Designing a minibinder against a bacterial HEPN domain protein

A proline set within a helix marked the site on this target, a bacterial HEPN domain-containing protein. Leucines lay beside it, with glutamates and lysines around the edges.

Target sequence: MNALVAEWLAKAEQDYHSARRDYRARKFPNYDGAGFHAQQCIEKYLKGFLVSCGQPSAWGHDLLAITEKCLPFFPELELEKPLLALLTKFGVRYRYPGESALKADAKNAIKAMEQLRKLIREKLKLSD

Starting binder: MTEDEVFESIFARLRRAGDEDAVARLERYRAIYQAALASFDPESRRVLLEAMDRAVDQYLKSL

This is the structural model for those sequences.
């Protein structure tokens, strides 16, 4: 594995664990944080995937925009655009005061992250 | 079209193309996806459902 790809995936894995920790926290769960880290996890996985294809990493936080750059190498992502849109929505919510994620919202973000992470890891030929 | 009608149309097109792996993936997501759609206002839900319908056609063209 290319060293830069490995660095992107390591950072993505930090967000993966942070999202799950924020969601599962017993005393002070952070549902906004869970959604944010779920979006960040997938953003970094997609950026690492682009690097693995010899492409420059994309900038920005819109997972759909980043996905468009991945499609020539990863056509299966077309079918995942709704989950990518869901995660992008969570990233945007942290920009507006007064909005907070419910537990059910954070659970959906975690599930979307876990499924997208599995798909991207399988495409990169990584074991769980 | 209702959400259920959109999903059944997507499944029918994917099955007709013989892509059982894509069908299985989208079936796994159906409940999560419908819960996520419920979190959007009605106009955004309609736009997203239309985008899903188009995404299937784009995916099938890419094969």
């Amino acid at each position: 594995m290319n060293a830069l790809v490995a660095e992107w995936l390591a950072k993505a894995e930090q967000d993966y664990h942070s999202a799950r920790r924020d969601y599962r926290a017993r005393k002070f769960p952070n549902y906004d944080g869970a959604g944010f880290h779920a979006q960040q996890c997938i953003e970094k996985y997609l950026k690492g995937f682009l690097v693995s294809c010899g492409q420059p990493s994309a900038w920005g936080h819109d997972l759909l925009a980043i996905t468009e750059k991945c499609l020539p190498f990863f056509p299966e992502l077309e079918l995942e655009k709704p989950l990518l849109a869901l995660l992008t929505k969570f990233g945007v919510r942290y920009r507006y005061p007064g909005e907070s994620a419910l537990k059910a919202d954070a659970k959906n973000a975690i599930k979307a992250m876990e499924q997208l992470r599995k798909l991207i890891r399988e495409k990169l030929k990584l074991s769980d | 079209m209702t959400e259920d009608e959109v999903f059944e149309s997507i499944f029918a097109r994917l099955r007709r193309a013989g892509d059982e792996d894509a069908v299985a993936r989208l079936e796994r997501y159906r409940a999560i996806y419908q819960a996520a759609l419920a979190s959007f206002d009605p106009e955004s839900r309609r736009v997203l459902l239309e985008a899903m319908d188009r995404a299937v056609d784009q995916y099938l063209k890419s094969l």

The binder had 63 residues, so every residue numbered higher belongs to the target, and every mutation was in the binder. At the start, the binder's second helix laid Tyr33 against the target's Pro82 and Leu83, and Ala36 against Leu86, while Arg25 paired with Glu80. The third helix brought Met52 to Pro82 and Tyr59 to Pro75, Glu76 and Leu79. All the structures and outcomes here were computed, and none was measured in a laboratory.

Candidate 1. Against the starting design, Leu26→Val, Arg28→Tyr and Ala55→Lys were predicted to make a poorer binder. Leu26 had rested on Leu79 and Ala55 on Glu78, while Arg28 had no regular partner. The variant could not be placed reliably on the target, so the cause remained open.

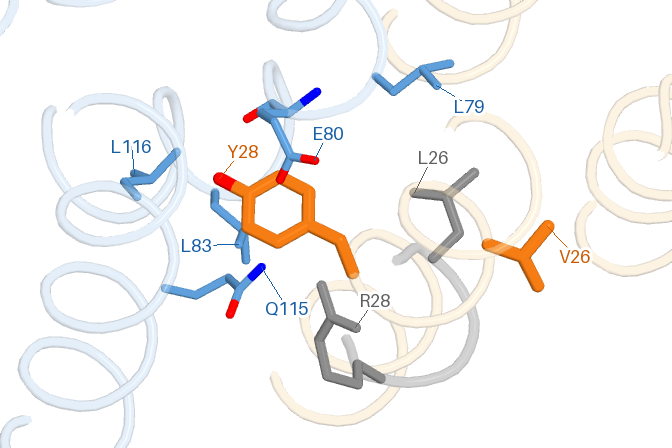
Arg28→Tyr and Leu26→Val laid onto the earlier pose near Leu79, Glu80 and Gln115, with old side chains gray, new ones orange and target residues blue. Dashes in these pictures mark polar contacts in a single prediction; the discussion ignores those that don't recur across predictions.

Candidate 2. With Leu26→Phe, Met52→Gln and Tyr59→Met, the predicted affinity held roughly steady. Phe26 still met Leu79, and Gln52 kept Pro82 while hydrogen-bonding to the Leu79 backbone. Arg54 gained a salt bridge to Glu78, but Met59 gave up the tyrosine's contacts. Gains and losses may have cancelled, and the starting design stayed.

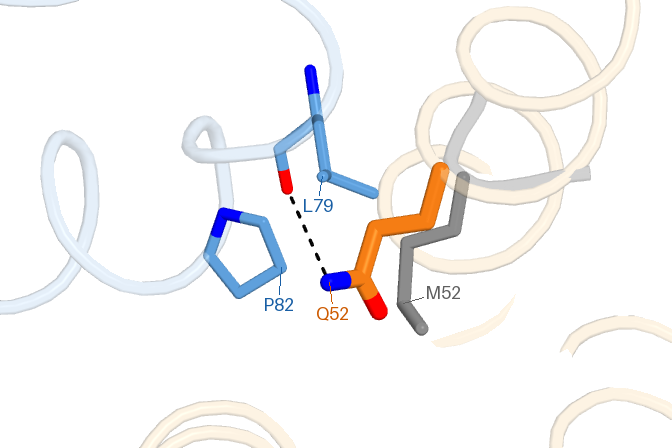
Met52→Gln beside Leu79 and Pro82, with the old binder laid onto the new pose.

Candidate 3. With Ala22→Val and Ala36→Lys, the binder was expected to bind less tightly. Ala22 had only brushed Leu79, whereas Ala36 had sat against Leu86. No dependable pose emerged. A long, charged lysine may have fitted badly against that leucine, though the valine could also have contributed.

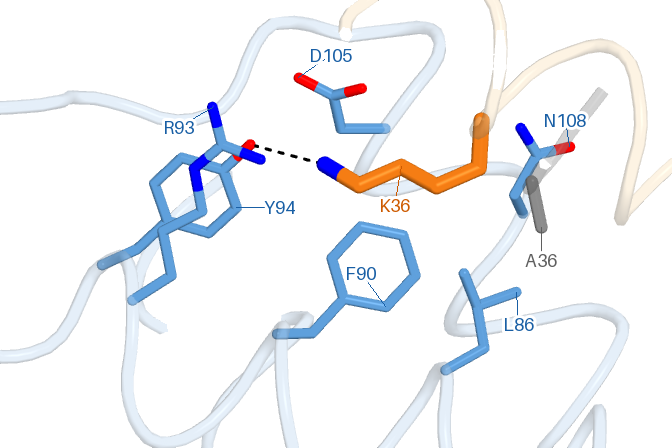
Ala36→Lys with the target's Leu86, Asp105 and Asn108.

Candidate 4. Ala35→Ser and Ala51→Ile were predicted to give a better binder, and both were kept. The serine hydroxyl turned a glancing contact with Asn108 into a hydrogen bond. The isoleucine reached Lys81, whose long aliphatic stem offers a packing surface, where alanine had made no steady contact. Either could have supplied the gain.

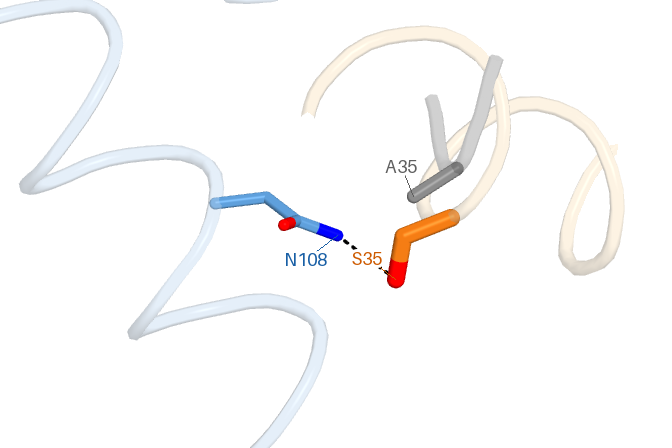
Ala35→Ser beside the target's Asn108.

Candidate 5. For Phe7→Ile, the predicted affinity improved greatly, and the mutation was carried forward. Neither side chain at this first-helix position held a contact with the target. Elsewhere, Arg25 gained a hydrogen bond to the Glu76 backbone, and Ser39 bonded to Arg93 and Asp105. The effect was presumably indirect, perhaps through the packing of the binder's own helices.

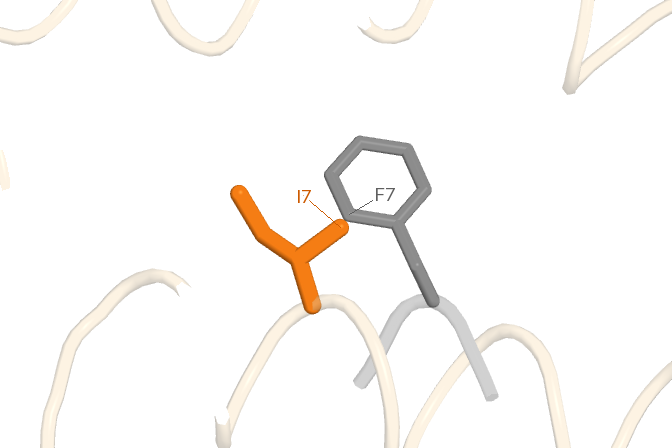
Phe7→Ile, with no target residue near enough to draw.

Candidate 6. With Ile32→Glu and Ala36→Leu, much weaker binding was expected. Ile32 had packed against Leu83, Asn108 and Lys111, but the glutamate merely grazed Gln115. Leu36 still met Leu86 and Asn108, yet the binder shifted, parting Tyr33 from Pro82 and breaking the Ser35 hydrogen bond. Both the charge at 32 and the bulk at 36 were plausible causes.

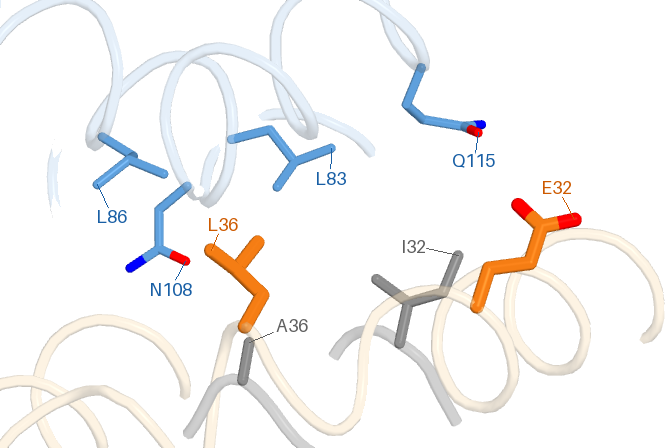
Ile32→Glu and Ala36→Leu among Leu83, Leu86, Asn108 and Gln115, with the old binder laid onto the new pose.

Candidate 7. Against the best design so far, Arg25→Ile and Phe40→Tyr were predicted to leave a far poorer binder. Ile25 reached Leu79 but could not replace the arginine's bonds to Glu76 and Glu80. In the loop, Phe40 had lain against Leu86, Lys89, Phe90 and Arg93, of which the more polar tyrosine kept only Lys89. The pose moved, and a new salt bridge from Arg28 to Glu80 evidently did not compensate.

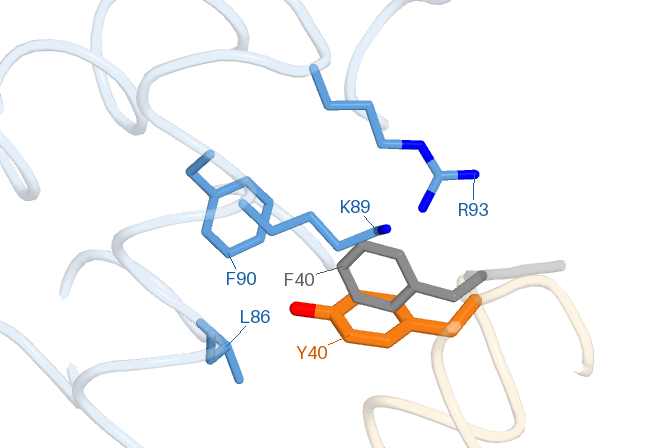
Phe40→Tyr with Leu86, Lys89, Phe90 and Arg93.

Candidate 8. For Arg28→Glu, Tyr29→Arg and Met52→Ile, the modelled affinity improved, and all three were adopted. Tyr29 had simply packed against Glu80, Leu83 and Gln115. Arginine kept the packing on Leu83 and Gln115 while adding a salt bridge to Glu80 and a hydrogen bond to Gln115. Position 28 still only skimmed Gln115, and Ile52 stayed on Pro82, now joined by Leu48 and Ile51. The arginine offered the readiest explanation, but it was not tested alone.

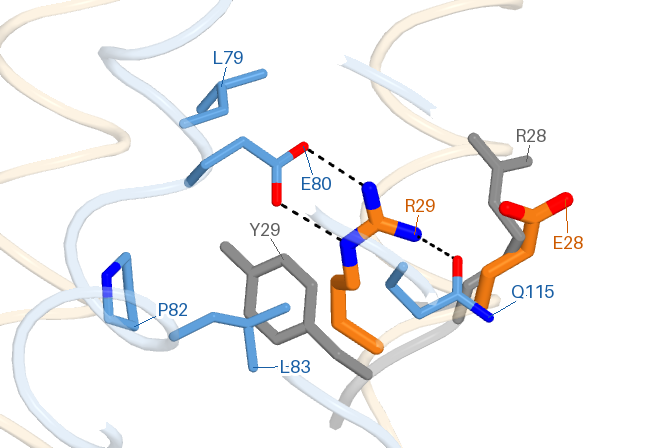
Tyr29→Arg and Arg28→Glu near Glu80, Leu83 and Gln115.

Candidate 9. With Arg25→Met and Val56→Leu, the binder was expected to bind far less tightly. Methionine traded the Glu76 contact and Glu80 salt bridge for packing on Leu79, which position 56 still hardly reached. Ile51 also came off Pro82 and Ala85. As in candidate 7, a hydrophobic residue at 25 seemed a poor match for this acidic edge.

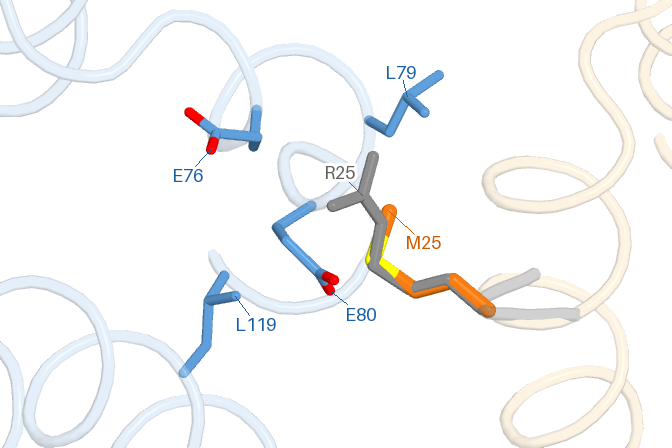
Arg25→Met with Glu76, Leu79 and Glu80.

Candidate 10. Leu48→Asp and Tyr59→Phe were predicted to make a much poorer binder. Leu48 had covered Pro82 and Tyr59 had lain on Leu79, but the variant found no convincing pose. A carboxylate against the nonpolar proline ring seemed likelier to be costly than the loss of a hydroxyl at 59.

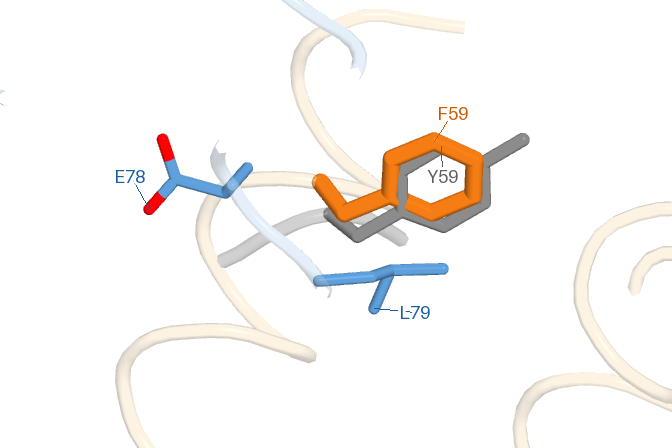
Tyr59→Phe near Glu78 and Leu79.

Candidate 11. For Arg29→Ser and Val56→Met, the computed affinity declined steeply. Serine still touched Leu83 and hydrogen-bonded to Gln115, but the Glu80 salt bridge was gone, as were the bonds from Ser39 to Asp105 and Ser44 to Lys89. Met56 made fuller contact with Leu79 than valine had. The result suggested that the charge or reach of Arg29 mattered.

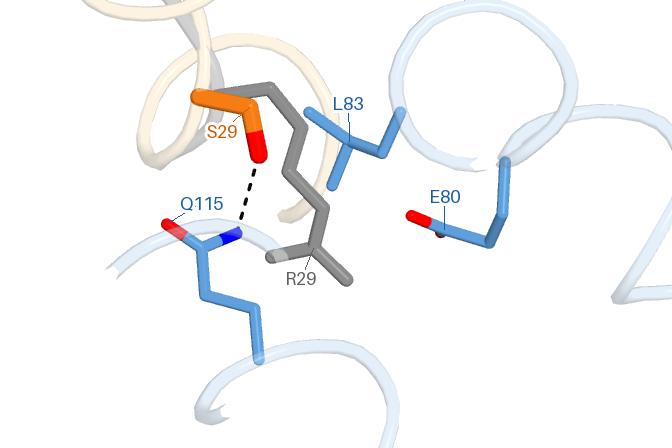
Arg29→Ser with Glu80, Leu83 and Gln115.

Candidate 12. With Leu26→Phe, Leu48→Ala and Ile52→Leu, binding was expected to be much weaker. Leu52 stayed on Pro82, but Ala48 no longer reached it, and Phe26 lost even the light touch on Leu79. The Arg25 salt bridge to Glu80 also broke. Uncovering the proline probably contributed.

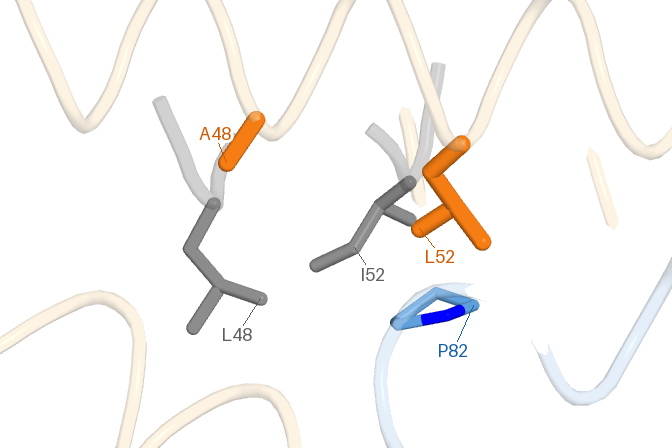
Ile52→Leu and Leu48→Ala around Pro82.

Candidate 13. Against the best design so far, Val56→Ile was predicted to leave a poorer binder. Like valine, isoleucine scarcely met Leu79, while Phe40 lost Phe90 and Leu48 lost Pro82. The extra carbon may have disturbed the binder's packing, though the local contacts gave no explanation.

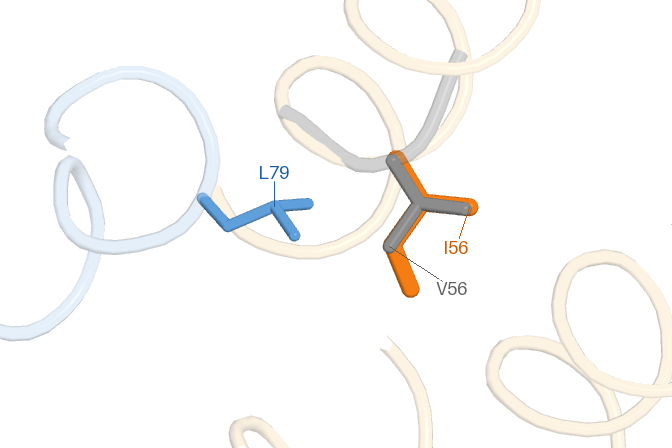
Val56→Ile beside Leu79.

Candidate 14. For Ala36→Ser, Ile51→Ala and Ala55→Val, the predicted affinity fell sharply, and the pose became uncertain. Ala36 had lightly touched Leu86 and Asn108, Ile51 had packed on Pro82 and Ala85, and Ala55 had sat on Pro82. Shortening 51 while enlarging 55 could have spoiled the fit around the proline, although the polar serine was also a suspect.

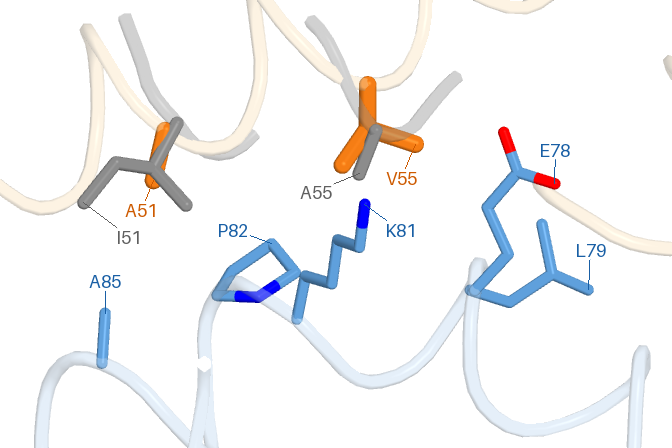
Ala55→Val and Ile51→Ala near Lys81, Pro82 and Ala85.

Candidate 15. With Ala36→Gln alone, the binder was expected to bind far less tightly, and it could not be positioned with confidence. Alanine had made only light contact with Leu86 and Asn108, yet every candidate that replaced it fared worse. This spot apparently suited a side chain both small and nonpolar.

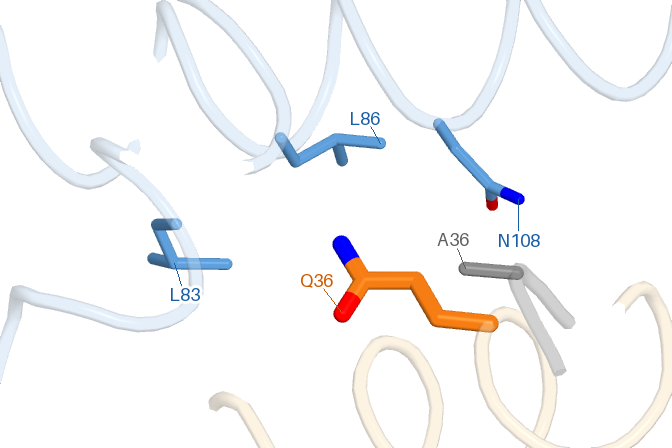
Ala36→Gln among Leu83, Leu86 and Asn108.

Candidate 16. Leu48→Phe was predicted to give a better binder, and it was retained. The phenylalanine packed on Pro82 as leucine had, and Tyr59 gained Glu78, although Phe40 left Phe90 and Ser44 lost its bond to Lys89. Aromatic faces stack well against proline rings, which may account for the gain.

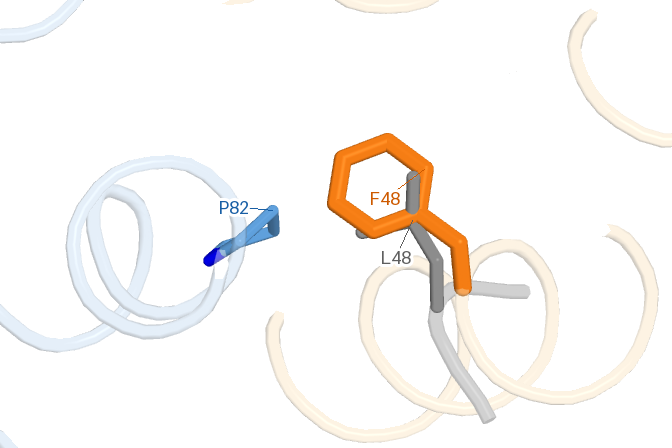
Leu48→Phe against Pro82.

Candidate 17. For Arg29→Gln, Tyr33→Val and Ala55→Gln, the modelled affinity declined. Gln29 hydrogen-bonded to Glu80 and the Leu79 backbone but gave up the salt bridge and Gln115. Val33 only grazed Pro82 and Leu83, where tyrosine had packed, and Gln55 left Pro82 to bond with Lys81. The binder shifted, taking Phe48 off the proline and Phe40 off Leu86. The new hydrogen bonds apparently could not repay those losses.

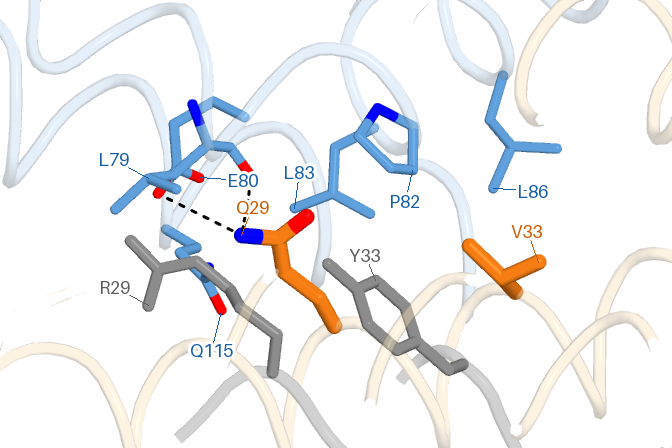
Arg29→Gln and Tyr33→Val with Glu80, Pro82, Leu83 and Gln115.

Candidate 18. With Ser39→Arg, the binder was expected to bind about as tightly, and the mutation was not kept. Serine by then only brushed Asp105 and Asn108. Arginine formed a salt bridge with Asp105 and packed on Leu102, while Ile51 lost Ala85. An ion pair at the rim competes with water, which may be why it added so little.

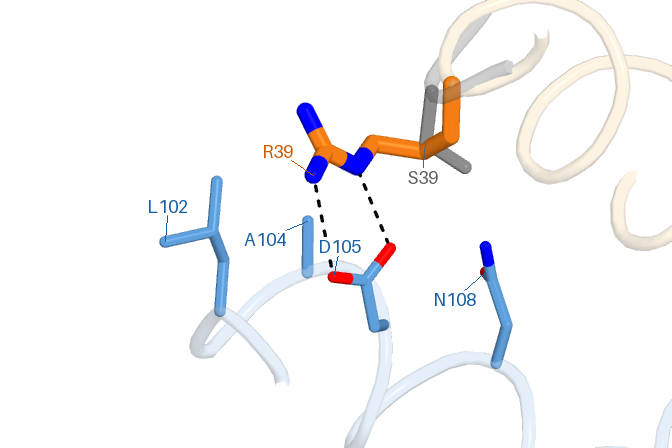
Ser39→Arg near Leu102, Asp105 and Asn108.

Candidate 19. Against the best design so far, Phe48→Ala was predicted to leave a far poorer binder. With the ring that had covered Pro82 removed, no reliable pose remained. This single mutation supported the reading of candidates 10 and 12, that position 48 needed a large nonpolar side chain.

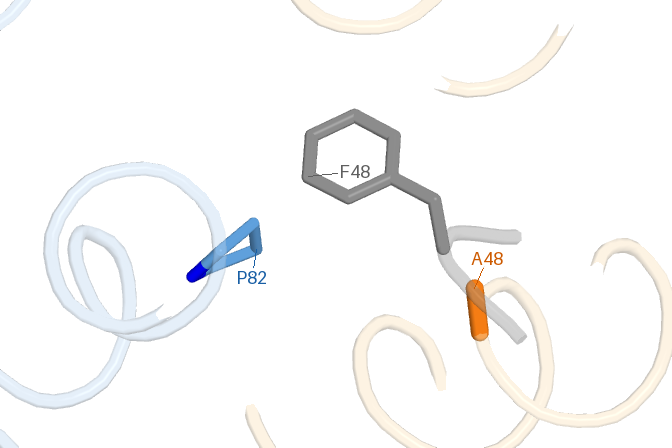
Phe48→Ala beside Pro82.

The best design overall was candidate 16, which carried Phe7→Ile, Arg28→Glu, Tyr29→Arg, Ala35→Ser, Leu48→Phe, Ala51→Ile and Met52→Ile. Its interface was modelled with confidence, and it was predicted to bind far better than the starting design.

Final binder: MTEDEVIESIFARLRRAGDEDAVARLEERRAIYQSALASFDPESRRVFLEIIDRAVDQYLKSL

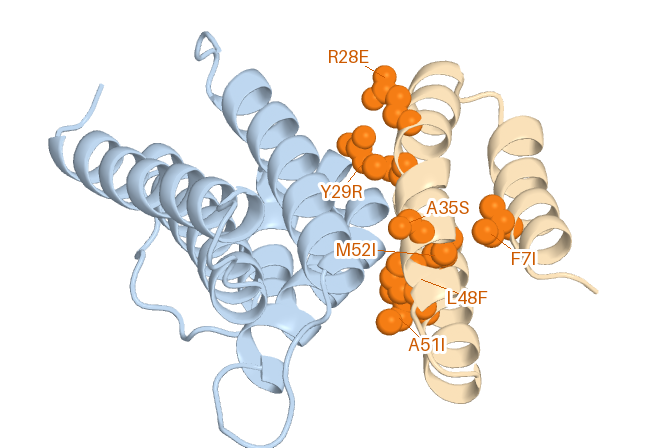
The final complex, with the target pale blue, the binder pale orange and side chains that differ from the start as orange spheres.

The predictions favored a largely nonpolar cradle around the target's Pro82, built from the binder's Tyr33, Phe48, Ile51, Ile52 and Ala55. The evidence was clearest at 48, where phenylalanine did better than leucine and far better than alanine. Alongside, Ile32 on Leu83, and Ala36 and Phe40 on Leu86, covered the neighboring leucines, while Leu26 and Tyr59 met Leu79. At the edges, the favored designs had arginines at 25 and 29 facing Glu76, Glu80 and Gln115, and a serine at 35 bonding to Asn108. Away from the interface, isoleucine was strongly preferred to phenylalanine at 7.

The predictions argued against replacing Ala36, shrinking or charging position 48, and enlarging Val56. They also disfavored removing either arginine or putting a charge at 32, though those mutations were only tried alongside others. An added salt bridge at the rim brought no clear predicted benefit.